Biochemist: The target is a Legionella short chain dehydrogenase: MKSIAWITGAALGIGKEVALEMHRRGYQLILSDYNETALREVADATQADMIPFDVLDKHANKAAGEKILAKYGYVILCFLMQENMNRLT

The starting design is a 94-residue minibinder: MAKLVFKLVIEKDNLTESQEKKIIKIIKVLIDIADDNPSEQVTIDVKIEKDSKDTKKQKIKIFFSFYDPYPDEDKVDKKIEEIEEIKEEIKEEN

Predicted starting complex, target first:
């Protein structure tokens, strides 16, 4: 009945604001971030499901997406938020 | 069938709080497009890359993918125009 949105990077910053906005629009949310403590705060505020993982880990990201599709069947909107810094090597 | 793909790249030396709010505004316009066509899957991929030597340098990439077999071109064109206006506002702040 409700549209389902999966939002990664949802614990802070732009991703958090997007999660709050999607909740106001009536979406059922699935939230992901490495920072589980901050993520739980957003999930509580939006009554969302949580799948914590490191969004910079492409293998974990793919695995999370497969779990979501297996559990919910489909997702109307995927919002993929990444913030990283190029490191000197 | 039509796949609507939109890619936006913004390179700025320093993003202000006002510019970040405008990026969120662009994302909201993209979500409006998705809300108008709820049976189709939408992907919004936002990347913010910071230079490790100069953390003031940022590159924002927004990729939007939407599959709409019967698009309302006038409605989508108006939304794209709105996004382009916001993009210009971000550029003019620096």
């Amino acid at each position: 009945m409700k549209s389902i949105a999966w939002i990664t990077g949802a614990a802070l910053g732009i991703g958090k604001e997007v999660a709050l906005e999607m909740h106001r629009r009536g979406y059922q949310l699935i939230l992901s971030d490495y920072n589980e403590t901050a993520l739980r705060e957003v999930a509580d505020a939006t009554q969302a499901d949580m799948i914590p993982f490191d969004v910079l880990d492409k293998h974990a990201n793919k695995a999370a997406g497969e779990k979501i599709l297996a559990k919910y069947g489909y997702v109307i909107l995927c919002f993929l938020m990444q913030e990283n810094m190029n490191r000197l090597t | 069938m039509a796949k609507l793909v939109f890619k936006l790249v913004i390179e700025k030396d320093n993003l202000t709080e006002s510019q970040e709010k405008k990026i969120i505004k662009i994302i909201k316009v993209l979500i409006d497009i998705a809300d108008d066509n709820p049976s189709e899957q939408v992907t919004i991929d936002v990347k913010i890359e910071k230079d490790s030597k100069d953390t003031k340098k940022q590159k924002i990439k927004i990729f939007f993918s939407f599959y709409d077999p019967y698009p309302d071109e006038d409605k989508v064109d108006k939304k794209i125009e709105e996004i382009e206006e916001i993009k210009e506002e971000i550029k003019e702040e620096n």

Where do they meet?

Structural biologist: The binder's first helix lies against the target helix spanning Ile14 to Arg25, and its second strand pairs with the target backbone from Ile76 to Asn86. All structures and outcomes here are computed predictions, not measurements.

Biochemist: Does I44T/E49D improve binding?

Structural biologist: No, a regression is predicted. On the pairing strand, Thr44 still touches target Phe79 but loses isoleucine's backbone hydrogen bond to Leu80. Asp49 gains a hydrogen bond to target Gln82, yet backbone bonds to Asn84 and Asn86 disappear. Weaker strand pairing is the likely cost.

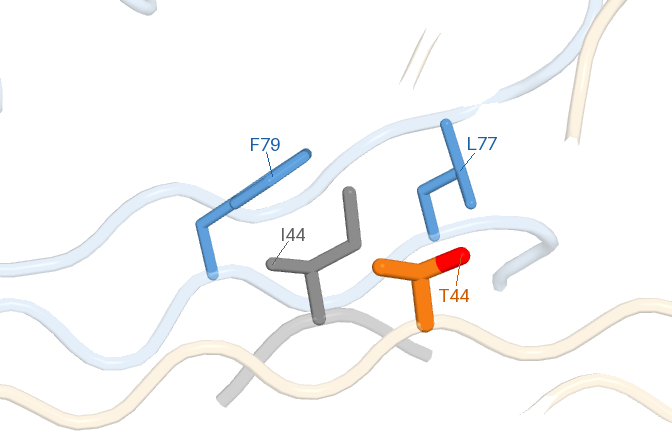
I44T by target Leu77 and Phe79, with the old binder overlaid on the new pose: old side chain gray, new orange, target residues blue. Here and below, any dashes link polar atoms that lie close in one sampled model; the discussion ignores those that don't recur across predictions.

Biochemist: Characterise the outcome of E20R/D45S.

Structural biologist: Improved binding, as modelled. Glu20, in the binder helix, has no steady contact, whereas Arg20 rests against target Ile14 and takes over the salt bridge to Glu83 from binder Lys50. Ser45, like the aspartate, only grazes target Leu80. Arginine is the plausible contributor, though it isn't isolated. This mutant becomes the parent sequence.

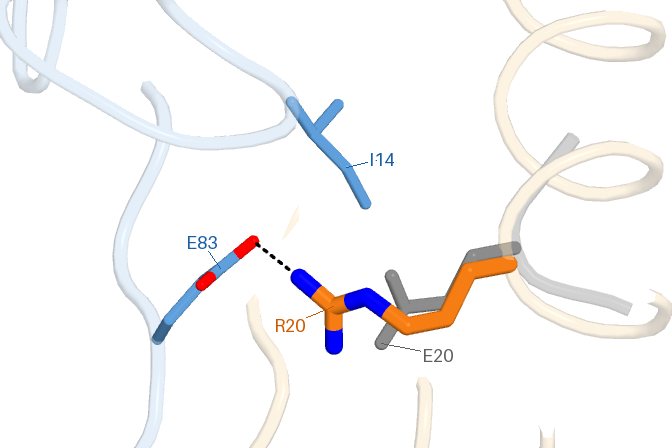
E20R with target Ile14 and Glu83.

Biochemist: Tell me if I31Y/S45W compromises binding.

Structural biologist: Yes, severely, in the prediction. Helix residue Ile31 sits against target Met22 and Arg25; tyrosine keeps Met22 but trades Arg25 for Val18 and Leu77. Trp45 reaches target Leu80 and hydrogen bonds to Gln82. Despite the added contacts, either ring may be too bulky.

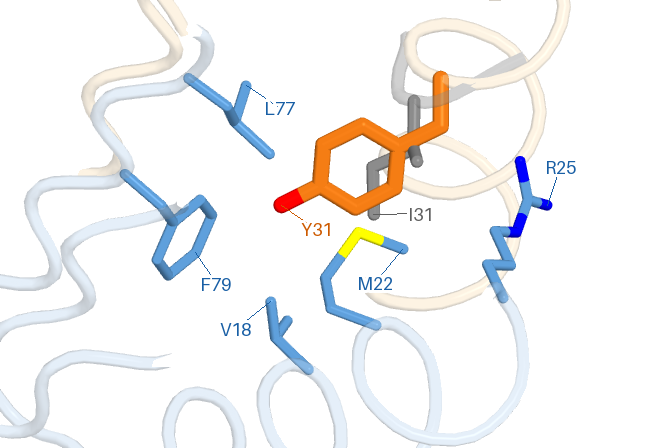
I31Y among target Val18, Met22, Arg25 and Leu77.

Biochemist: Classify the effect of I31H/I48N on binding.

Structural biologist: Greatly decreased, by prediction, with no reliable placement of the binder. Both substitutions put polar groups where isoleucines supply packing: Ile31 against target Met22 and Arg25, and strand residue Ile48 against Met81 and Glu83. Either could be responsible.

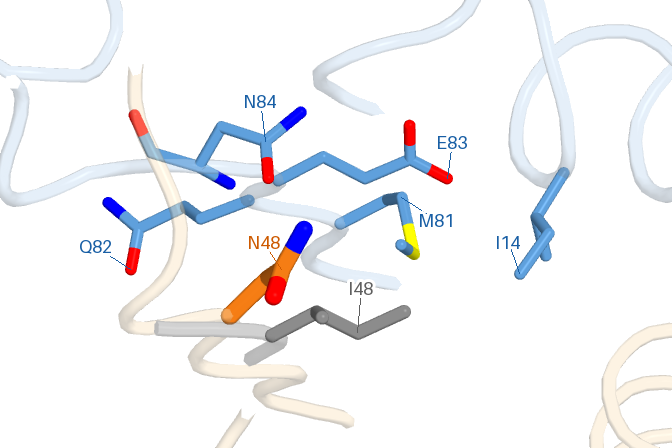
I48N laid onto the earlier design's pose, near target Met81, Gln82 and Glu83.

Biochemist: Is I31R/E40K an improvement?

Structural biologist: No, a large predicted regression, again without a trustworthy pose. Strand residue Glu40 only brushes target Ile76. Arg31 would bring positive charge beside target Arg25 and hydrophobic Met22, making it the likelier cause.

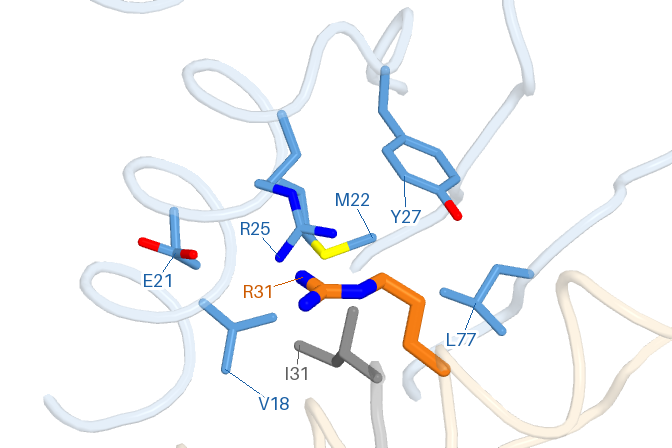
I31R near target Glu21, Met22 and Arg25.

Biochemist: How would you characterise I23T/K47I?

Structural biologist: Binding is predicted to be impaired. Helix position 23 hardly meets target Ile14 with either residue. On the strand, Ile47 gives up most of the longer lysine's contact with target Gln82. Binder Arg20 also loses its salt bridge, which may contribute.

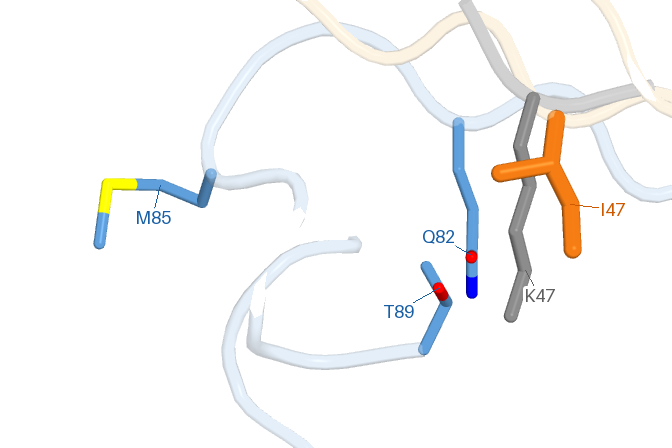
K47I near target Gln82 and Met85.

Biochemist: Does I27L/K50I compromise binding?

Structural biologist: Yes, the model has it badly compromised. Helix residue Ile27 fits against target Val18 and Phe79, which leucine merely skims, so shape may matter as well as hydrophobicity. Ile50 forms backbone bonds to target Gln82 and Asn84, where Lys50 grazes Asn84 and Asn86, suggesting the strand has slipped.

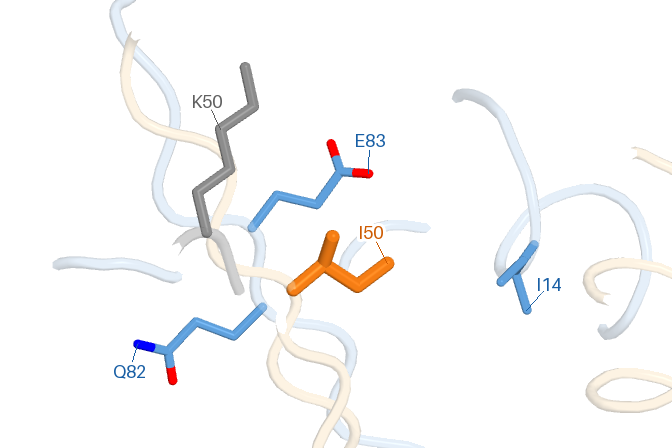
K50I near target Gln82 and Glu83, with the old binder overlaid on the new pose.

Biochemist: With D68A, is binding increased, decreased or unchanged?

Structural biologist: Increased, computationally. Neither residue at this loop position steadily touches the target. Binder Val42 regains contact with target Leu77 while Gln41 leaves Tyr74, but the contacts don't really explain the gain. D68A joins the parent sequence.

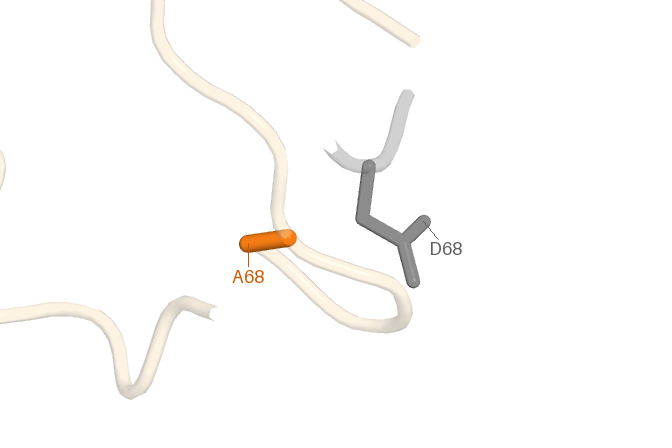
D68A, with the old binder overlaid on the new pose and no target residue close enough to draw.

Biochemist: Does I23F/K47L represent an improvement?

Structural biologist: No, a steep regression in the model. Phe23 makes fuller contact with target Ile14, and Leu47 keeps contact with Gln82. However, binder Arg20 loses its salt bridge and Ile48 its backbone bond to target Met85. The ring might disturb Arg20, which also uses Ile14, but both mutants that replace Lys47 lose that bridge.

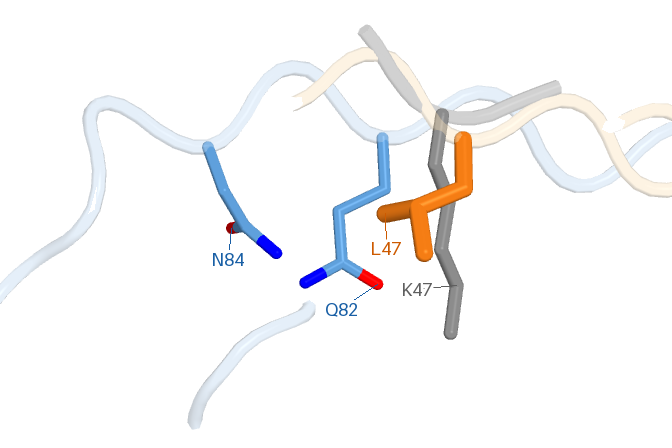
K47L beside target Gln82 and Asn84.

Biochemist: Characterise I44A/K59A.

Structural biologist: Heavily impaired predicted binding. Ala59 removes a third-strand positive charge near target Arg87, which ought to help. Ala44 still touches target Phe79 but, like threonine, loses the backbone bond to Leu80. Isoleucine's bulk probably helps seat the strand.

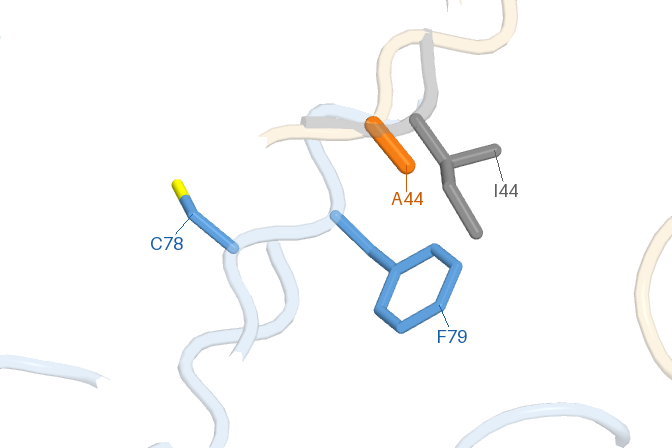
I44A beside target Cys78 and Phe79.

Biochemist: Tell me whether I31V/Q58L compromises binding.

Structural biologist: No, predicted binding is essentially intact. Valine, branched and nonpolar like isoleucine, keeps target Met22 and Arg25. Third-strand Leu58 picks up target Met85, where glutamine only brushes Asn84, but the binder's backbone bonds to Met85 go. The parent sequence stays.

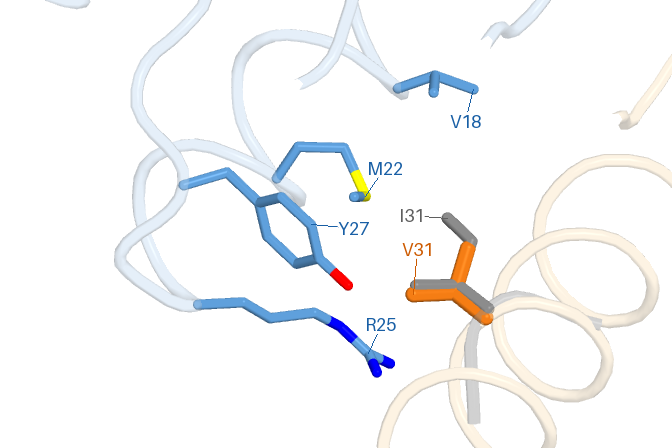
I31V among target Val18, Met22 and Arg25.

Biochemist: Classify the effect of T43V/S52P.

Structural biologist: About unchanged, as computed. Strand position 43 barely reaches target Cys78 with either side chain, and loop residue Pro52 firms up serine's glancing contact with target Leu88. Both seem peripheral, and neither is kept.

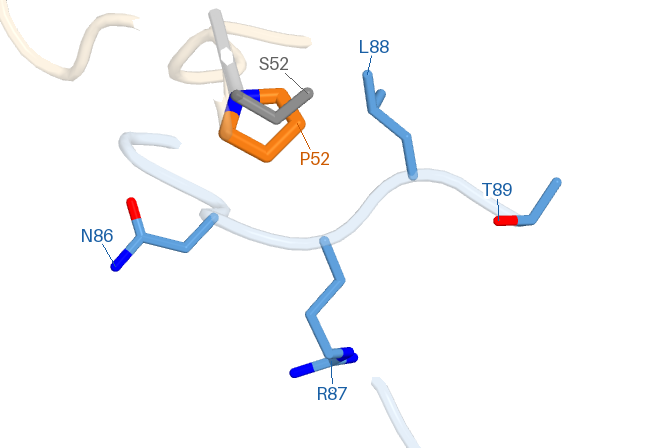
S52P near target Arg87 and Leu88.

Biochemist: Does I24F improve binding?

Structural biologist: No; predicted binding is neither better nor worse. Binder Ile24 contacts target Ile14 and Glu17, while phenylalanine shifts along that helix to Glu17, Val18 and Glu21. There is apparently room for a ring, but no net benefit, so isoleucine stays.

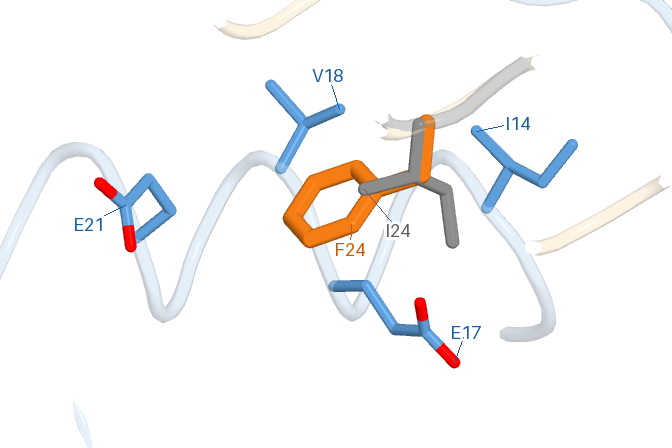
I24F along target Ile14, Glu17, Val18 and Glu21.

Biochemist: What is the outcome of K28L/I31Y?

Structural biologist: Sharply impaired binding, the model says. In the helix, Leu28 keeps target Glu21, adds Arg25 and removes lysine's charge near Arg24. Tyr31 holds only target Met22, and backbone bonds to Ile76 and Met85 are lost. Both Tyr31 mutants fare badly, suggesting the ring fits poorly.

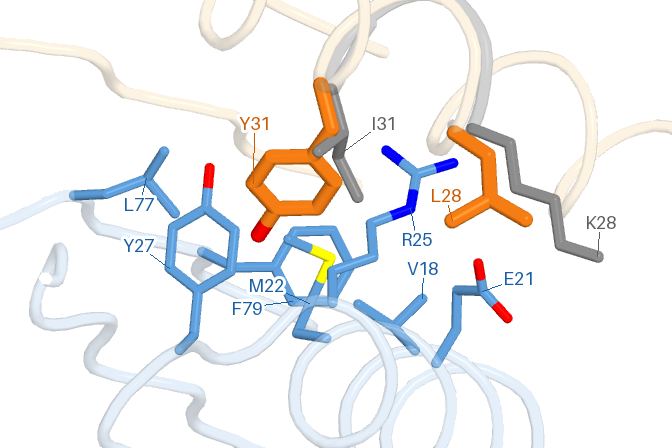
I31Y and K28L near target Glu21, Met22 and Arg25.

Biochemist: Is binding compromised by I31T/Q41E?

Structural biologist: Yes, it is predicted to weaken. Thr31 keeps target Met22 and Arg25, and strand position 41 stays marginal, but binder Val46 and Ile48 lose their packing against target Phe79 and Met81, respectively. Threonine is about valine's size, so its hydroxyl may be the liability, though Glu41's charge could contribute.

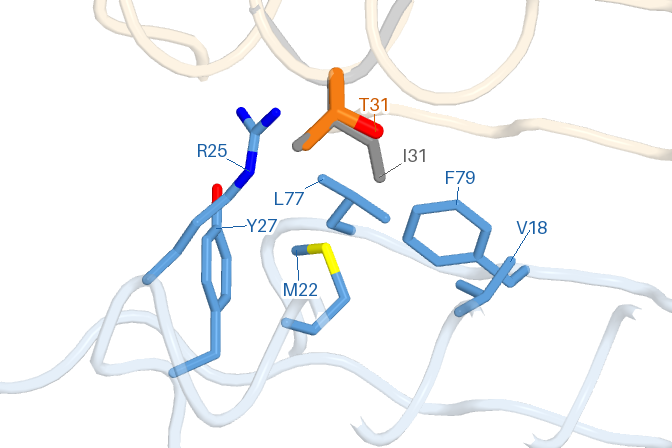
I31T among target Val18, Met22 and Arg25.

Biochemist: Classify the effect of S45V/V46Y.

Structural biologist: Decreased, in the prediction. Val45 gains packing against target Leu80 and Gln82, and Tyr46 adds Ile14 to valine's Phe79 and Met81. But binder Ile48 loses Met81, and the Glu83 salt bridge reverts from binder Arg20 to Lys50. Tyrosine may crowd its neighbours.

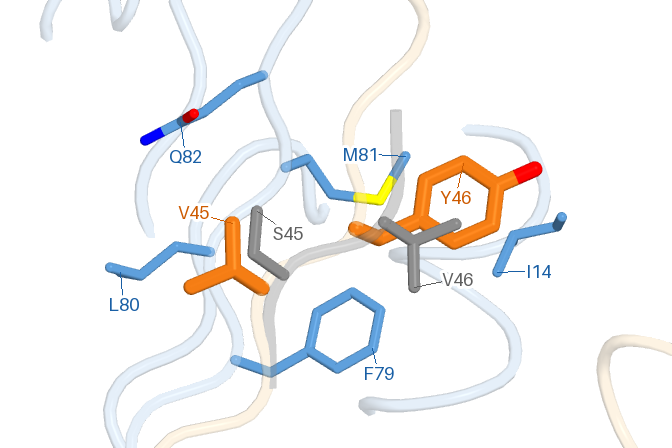
V46Y and S45V by target Ile14, Phe79, Leu80, Met81 and Gln82.

Biochemist: Which design comes out best overall?

Structural biologist: E20R/D45S/D68A, with a confidently modelled interface and predicted binding far better than the start: MAKLVFKLVIEKDNLTESQRKKIIKIIKVLIDIADDNPSEQVTISVKIEKDSKDTKKQKIKIFFSFYAPYPDEDKVDKKIEEIEEIKEEIKEEN

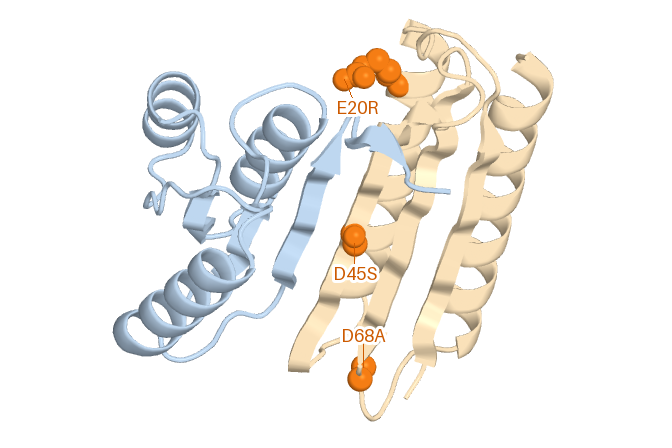
The final complex, target pale blue and binder pale orange, with side chains that differ from the start as orange spheres.

Biochemist: So what does this target want from a binder?

Structural biologist: The predictions favor a strand paired along target Ile76 to Met85, with branched hydrophobic residues Val42, Ile44, Val46 and Ile48 covering the target's Leu77, Phe79 and Met81. On the binder helix, they favor Ile27 against target Val18 and Phe79, and isoleucine or valine at 31 against Met22; position 24 accepts isoleucine or phenylalanine.

Binder Arg20 pairs with target Glu83, and binder Asp32 and Asp35 with target Arg25, although those aspartates are never varied. The favored design also keeps Lys47 and carries Ser45 and Ala68.

Since most substitutions come in pairs, the cautions are inferences: avoid aromatic, polar or charged residues at 31, smaller ones at 44, and extra bulk that gains contacts at the expense of strand pairing or the Arg20 salt bridge.